# Antibody substitutions at a charged site on cytidine deaminase

This site on bacterial cytidine deaminase mixes acidic side chains with lysines, exposed backbone and a few nonpolar residues. Covering such a surface strips water from its polar groups, so a binder must offer them new partners while fitting the nonpolar parts between them. The structures and outcomes described here are all computed, not measured.

Target sequence: METKELINIALKARENAHAPYSNFKVGAAILCSSGKVYTGSNVESSSYGLTICAERVALVKALSEGETDFESIAVVSTPGASPCGACRQLLWDYTKDIPVYLSDLKMNFVERKLSVLLPYPFDNSQLISTNER

Starting antibody Fv: VH: EVQLVQSGAEVKKPGSSVKVSCKASGYTFRNGYISWVRQAPGQGLEWMGEINPKYGTTYYAQKFQGRVTITADESTSTAYMELSSLRSEDTAVYYCARVRPNKASGLLYWGQGTLVTVSS VL: NFMLTQPHSVSESPGKTVTISCTRSSGDIGELYVQWYQQRPGSAPTTVIYRDSRRLSGVPDRFSGSIDSSSNSASLTISGLKTEDEADYYCQSGEYTTNTRVFGGGTKLTVL

Predicted structure:
Amino acid sequence: METKELINIALKARENAHAPYSNFKVGAAILCSSGKVYTGSNVESSSYGLTICAERVALVKALSEGETDFESIAVVSTPGASPCGACRQLLWDYTKDIPVYLSDLKMNFVERKLSVLLPYPFDNSQLISTNER
Amino acid sequence: EVQLVQSGAEVKKPGSSVKVSCKASGYTFRNGYISWVRQAPGQGLEWMGEINPKYGTTYYAQKFQGRVTITADESTSTAYMELSSLRSEDTAVYYCARVRPNKASGLLYWGQGTLVTVSS
Amino acid sequence: NFMLTQPHSVSESPGKTVTISCTRSSGDIGELYVQWYQQRPGSAPTTVIYRDSRRLSGVPDRFSGSIDSSSNSASLTISGLKTEDEADYYCQSGEYTTNTRVFGGGTKLTVL
Repeated sequence: METKELINIALKARENAHAPYSNFKVGAAILCSSGKVYTGSNVESSSYGLTICAERVALVKALSEGETDFESIAVVSTPGASPCGACRQLLWDYTKDIPVYLSDLKMNFVERKLSVLLPYPFDNSQLISTNER
Repeated sequence: EVQLVQSGAEVKKPGSSVKVSCKASGYTFRNGYISWVRQAPGQGLEWMGEINPKYGTTYYAQKFQGRVTITADESTSTAYMELSSLRSEDTAVYYCARVRPNKASGLLYWGQGTLVTVSS
Repeated sequence: NFMLTQPHSVSESPGKTVTISCTRSSGDIGELYVQWYQQRPGSAPTTVIYRDSRRLSGVPDRFSGSIDSSSNSASLTISGLKTEDEADYYCQSGEYTTNTRVFGGGTKLTVL
């Protein structure tokens, strides 16, 4: 798949964003190793802890459909913003290191390695299992 | 299971052309780039070019621009590499390889190779 | 355009660790992903590492890949070296602006 094709899919997905509080609309498209693409757009809640970023929607949709291996993700917003820290960590948990394409609405984009966006990720090697938890 | 099966070895005269086939199975052919890499005897790997079968778009190494033509036939799930104006220096093993869905992640599966010998 | 430079050969004893370097001539090695391929004598290459450090399914965990920005290089490290690891190893990267691929010159690993 061409990089601009994935970005354009994310751009179209952005049209479905529900951002009544910030007016910050984001679209995302995740490419799976199967060749399938899953899309997401952000959905805001008045309880900000319940707000879901576009990248998270795309990833969890793909996971819930049985995808287990991922190739890249495109994220589209007006400024071409980076994913938030929570979305970077969730992407790392299931993709480890994939290319992240960050694009504005005019298809001006940059590529970043997820490992560069999250250089010291939390991983399960930092989890311990104890009876005292 | 992904498999790439290439056509058999060929002996060619200088100035002629060779066309190597690469039949793919085990995946949806139009969704994967096919890359071509050659290896002269005792030498390293040399990238020649690749094709996106979905759109027919081709990319060529500058060294081979004008001599190499890469095509794909979706109905047979087969990619082809044709090299014209052959010289003795073109004696090599020619490999096809399936590229990952994101082409930046490199080559995933390799064909068995096709020896092309150019001799007078 | 850039080149990827590998040592011509490396050797080490079974059970030891070997590191094969892949140095980028211009630009930043960390901007683009690096892949590693293994080629045993008389065989087609096989992919061992992709996206700098990811092992292909079925590749033993004693194979690892890394990036060193200070030396502008990628490295393939093989621990617990086995005689079956004797092969040629190639690094590869690409340029998205030209949609081309660049291979290193290859390294012959000898297991003594």

HC and LC mark the antibody's heavy and light chains, each numbered sequentially rather than by an antibody scheme. Every variant is compared with the current lead, initially the starting design.

1. What does LC G30D do in CDR-L1? Predicted binding is essentially unchanged. Glycine and aspartate both hydrogen-bond to target K113 through their backbone, which may explain why the side chain matters little. The starting design remains the current lead.

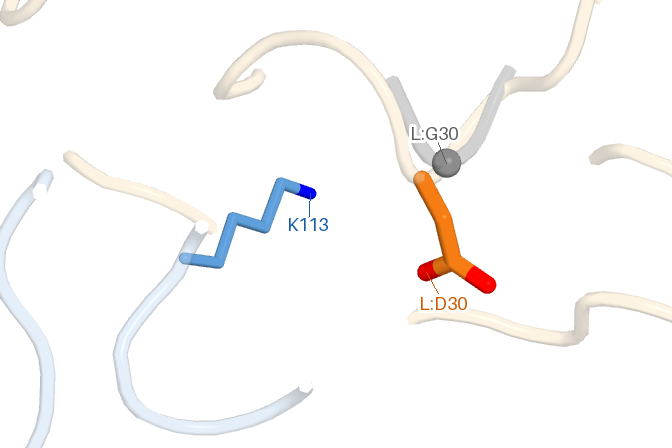
LC G30D is shown with the old side chain in gray, the new one in orange and target K113 in blue. Throughout, dashed lines are the polar contacts of just the one model drawn; only those that persist from model to model count as bonds in the text.

2. How does LC Y33D, also in CDR-L1, fare? It greatly reduces predicted binding. The tyrosine lies against target D97, I98, P99 and K113, and hydrogen-bonds to D97 and the I98 backbone. The variant cannot be placed reliably, so its contacts are unknown. Aspartate probably covers too little of this surface and brings a like charge toward target D97. Tyrosine stays.

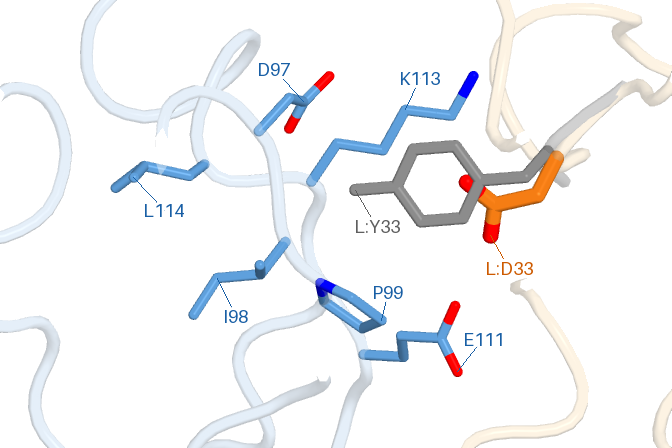
LC Y33D is overlaid on the earlier design's pose, near target D97, I98, P99 and K113.

3. What follows from HC A104R in CDR-H3? Predicted binding is improved. Alanine has no lasting contact with the target, whereas arginine rests against E111 on a target strand and forms a salt bridge with it. Its length and positive charge plausibly suit an acid beyond alanine's reach. Elsewhere, HC P101 gains packing against target G35, while HC S105 and LC Y50 gain hydrogen bonds to target E71 and D69, respectively. This variant becomes the current lead.

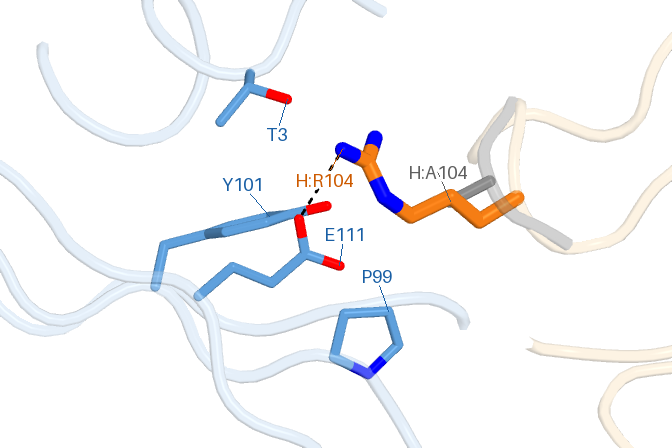
HC A104R is shown with target T3, P99, Y101 and E111.

4. What happens with LC Y33R? A large reduction in predicted binding follows. In the current lead, the tyrosine hydrogen-bonds to target D97 and the I98 backbone and packs against P99 and K113. Arginine yields no dependable model of the complex. Although it could in principle pair with target D97, its flexible, charged chain seems a poor replacement for a flat ring. The substitution is dropped.

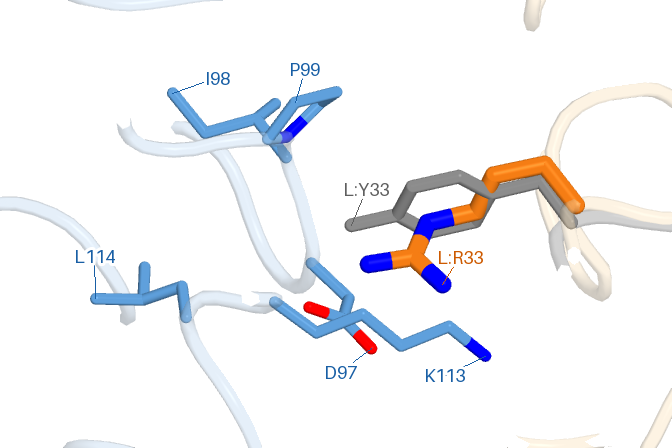
LC Y33R is laid onto the earlier design's pose, with target D97, I98, P99 and K113.

5. How does the design respond to LC R51I in CDR-L2? Predicted binding is sharply reduced. The arginine forms a salt bridge with target E71, hydrogen-bonds to the backbones of F70 and D97, and leans on I98. With isoleucine, the antibody's placement is uncertain. A side chain that branches close to the backbone may fit this space badly, giving up arginine's contacts without compensation. The current lead stands.

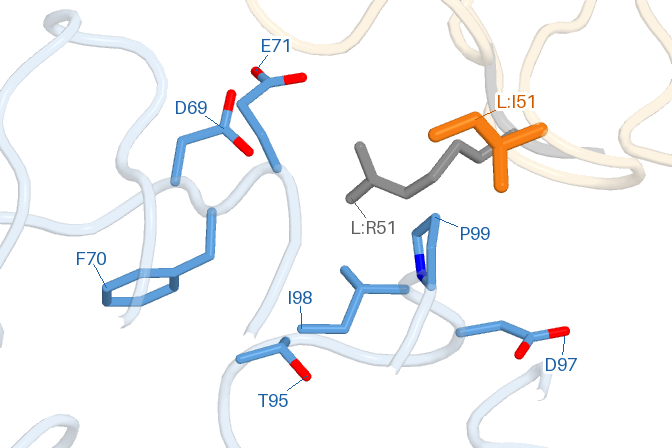
LC R51I appears among target F70, E71, D97, I98 and P99.

6. What is the effect of LC R54Q, further along CDR-L2? It leaves predicted binding about the same. Arginine's salt bridge with target D69 gives way to a glutamine hydrogen bond with target K96, and both side chains pack against that lysine. HC N102 gains a hydrogen bond to the target's E71 backbone, while those from LC Y33 to the target's I98 backbone and from LC Y50 to target D69 disappear. Gains and losses may roughly cancel, and arginine is retained.

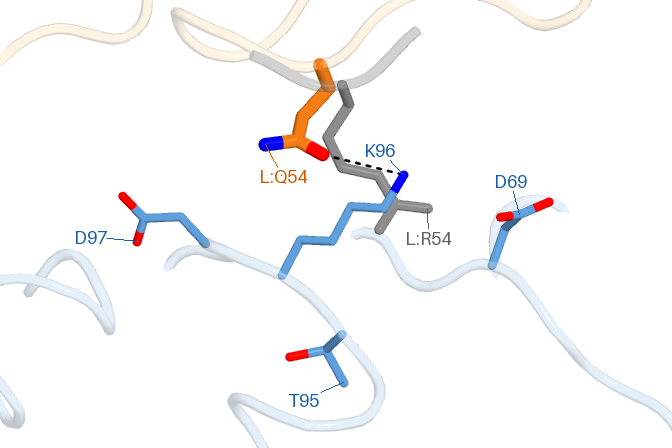
LC R54Q is drawn beside target D69, T95, K96 and D97.

7. What does LC Y33D do now that HC R104 is present? Predicted binding is again greatly reduced. The substitution removes the side chain that bonds to target D97 and the I98 backbone and covers P99 and K113, and no trustworthy pose emerges. The added CDR-H3 salt bridge apparently cannot make up for this, so the variant is set aside.

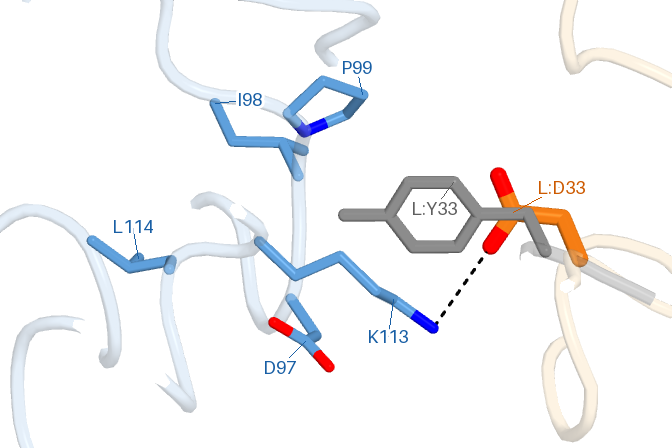
LC Y33D is shown with target D97, I98, P99, K113 and L114.

8. How does HC T28S in CDR-H1 compare? There is no appreciable change in predicted binding. Neither threonine nor serine keeps a steady contact with the target, so removing a methyl group here probably leaves the interface alone. The current lead keeps threonine.

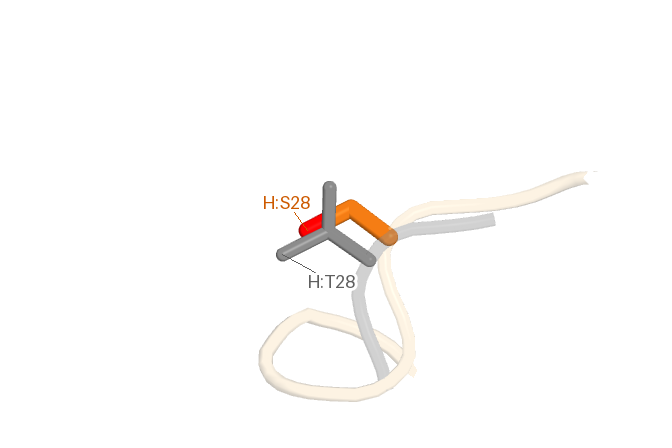
HC T28S is shown with no target residue close enough to draw.

9. What comes of HC R104Y? Predicted binding is reduced. Tyrosine still packs against target E111 but cannot form arginine's salt bridge, suggesting that charge matters here beyond bulk. Other contacts shift too: HC N31, HC Y33 and LC R51 gain hydrogen bonds to target backbone, but LC Y50 loses its bond to target D69, and HC P101 and LC R51 lose packing against target G35 and I98, respectively. Arginine stays.

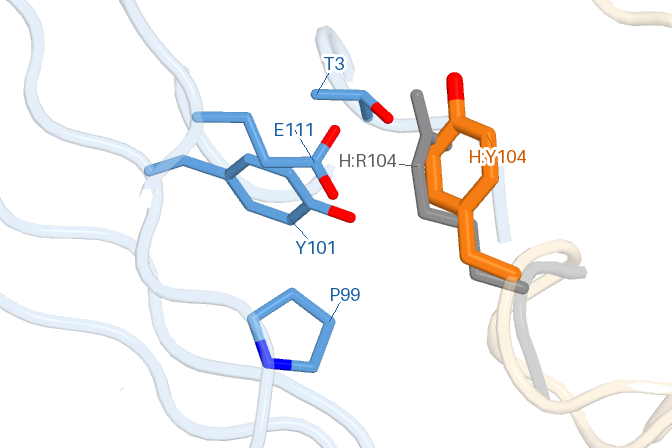
HC R104Y appears beside target T3, P99, Y101 and E111.

10. Where does LC L32Y in CDR-L1 leave the design? Predicted binding is effectively unchanged. Either residue hydrogen-bonds to target K113 through its backbone, so the ring seems to add little. HC Y33 gains contacts with target M1 and E2, and HC N102 packs against target S72, while HC R100 loses a hydrogen bond to target S33. Leucine is kept.

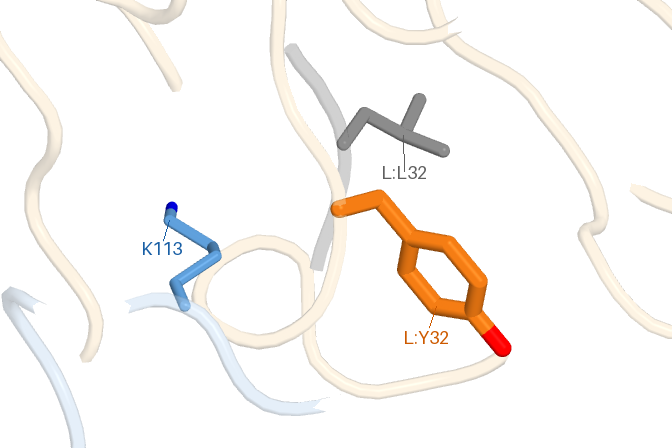
LC L32Y is drawn with target K113.

11. What does HC K103P do in CDR-H3? It improves predicted binding. Lysine has no persistent target contact and proline only grazes target M1, so direct contacts do not explain the result. Proline restricts backbone motion and may hold the loop in a shape that suits its interacting neighbors. It joins HC A104R in the current lead.

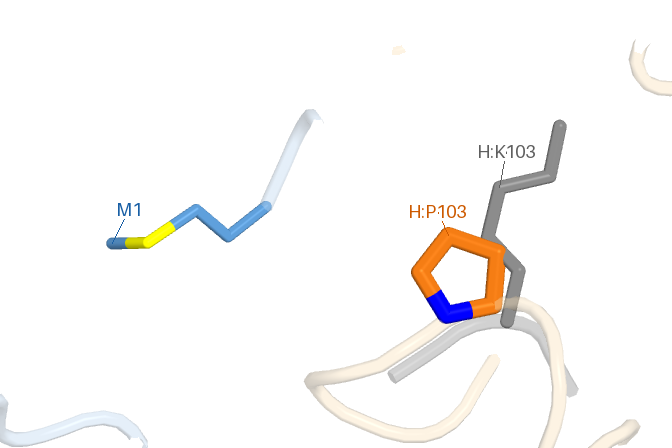
HC K103P is shown near target M1.

12. How does LC R51M fare? Predicted binding is improved. Arginine's salt bridge with target E71, hydrogen bonds to the F70 and D97 backbones and packing against I98 give way to faint contact with D97, I98 and P99. Elsewhere, HC N31 and HC Y33 gain hydrogen bonds to the backbones of target S34 and M1, and HC T57 settles against target E2. HC P101 loses packing against target S33 and G35, and HC N102 loses its bond to target S72. These exchanges offer no clear explanation. Flexible, unbranched methionine may fit where isoleucine does not, while being easier to withdraw from water than arginine. The substitution is carried forward.

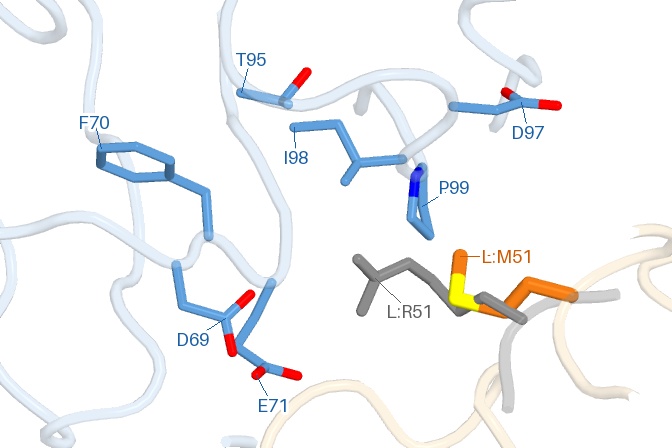
LC R51M appears among target F70, E71, D97, I98 and P99.

13. What is the result of HC R100S in CDR-H3? The variant shows reduced predicted binding. Arginine forms salt bridges with target D69 and E71, packs against E71 and hydrogen-bonds to S33. Serine offers only a hydrogen bond to target E71, and bonds from the HC N102 backbone to target E71 and from LC Y33 to target D97 are lost. These acids appear to favor a long, positive side chain, and the current lead is retained.

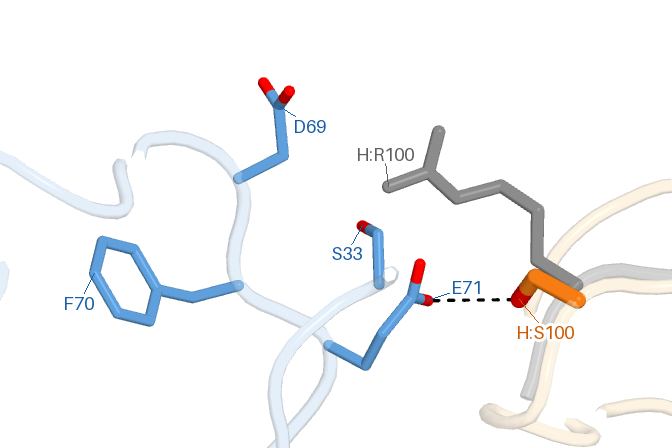
HC R100S is drawn with target S33, D69, F70 and E71.

14. What happens with LC Y33E? Predicted binding is reduced by a wide margin. Tyrosine's hydrogen bonds to target D97 and the I98 backbone are given up, along with its packing across D97, I98, P99 and K113. The modelled complex is too uncertain to assign new contacts. Glutamate reaches further than aspartate, but probably shares its problems of a missing ring and an unsuitable charge. Tyrosine remains.

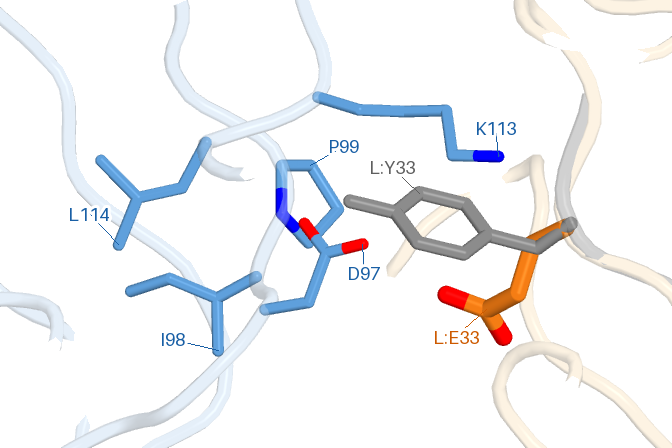
LC Y33E is overlaid on the earlier design's pose, beside target D97, I98, P99 and K113.

15. How does HC N102D in CDR-H3 compare? It reduces predicted binding. Both residues pack against target E71 and bond to it through their own backbone. Aspartate gives up asparagine's hydrogen bond to the target's E71 backbone and its packing against P99, instead resting on S72 and bonding to S72 and Y101. HC P101 gains contact with target S33 and HC R104 with target T3 and Y101, while HC T57 leaves target E2. The cost of a negative charge beside target E71 may outweigh the new contacts, and asparagine is kept.

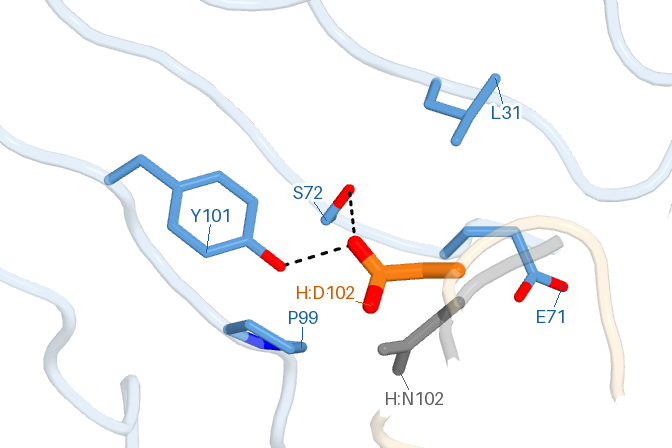
HC N102D is shown with target L31, E71, S72, P99 and Y101.

The best design overall carries HC K103P + HC A104R + LC R51M. Its predicted binding is greatly improved over the start, and its interface is modelled with confidence.

Final sequences: VH: EVQLVQSGAEVKKPGSSVKVSCKASGYTFRNGYISWVRQAPGQGLEWMGEINPKYGTTYYAQKFQGRVTITADESTSTAYMELSSLRSEDTAVYYCARVRPNPRSGLLYWGQGTLVTVSS VL: NFMLTQPHSVSESPGKTVTISCTRSSGDIGELYVQWYQQRPGSAPTTVIYMDSRRLSGVPDRFSGSIDSSSNSASLTISGLKTEDEADYYCQSGEYTTNTRVFGGGTKLTVL

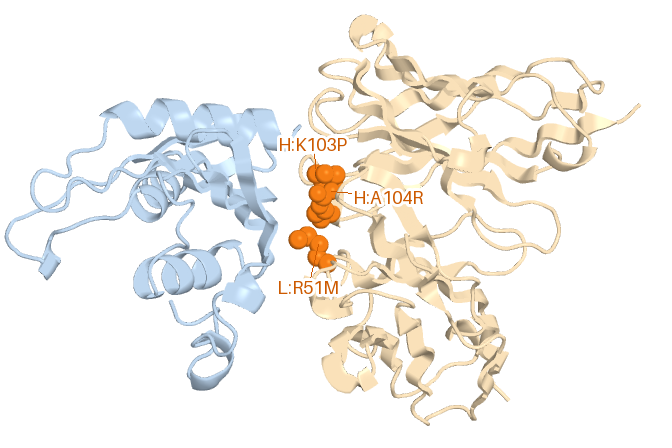
The final complex shows the target in pale blue and the antibody in pale orange, with side chains that differ from the start as orange spheres.

The predictions favor long, positive side chains facing the target's acids: HC R100 at D69 and E71, and HC R104 at E111. Between these arginines, they favor neutral asparagine at HC 102 and proline at HC 103. On the light chain, they call for tyrosine at LC 33, spread across target D97 to P99 and K113, and prefer methionine to arginine at LC 51. HC Y33, N52, T57 and Y59 also meet target E2, HC K54 and Y55 meet target E5, and LC D52 pairs with target K113, although no variant tests these positions.

The substitutions tried at HC 28 and LC 30, 32 and 54 make little computed difference. The predictions weigh against serine at HC 100, aspartate at HC 102 and replacing HC R104 with tyrosine, and most strongly against isoleucine at LC 51 or a charged residue in place of LC Y33.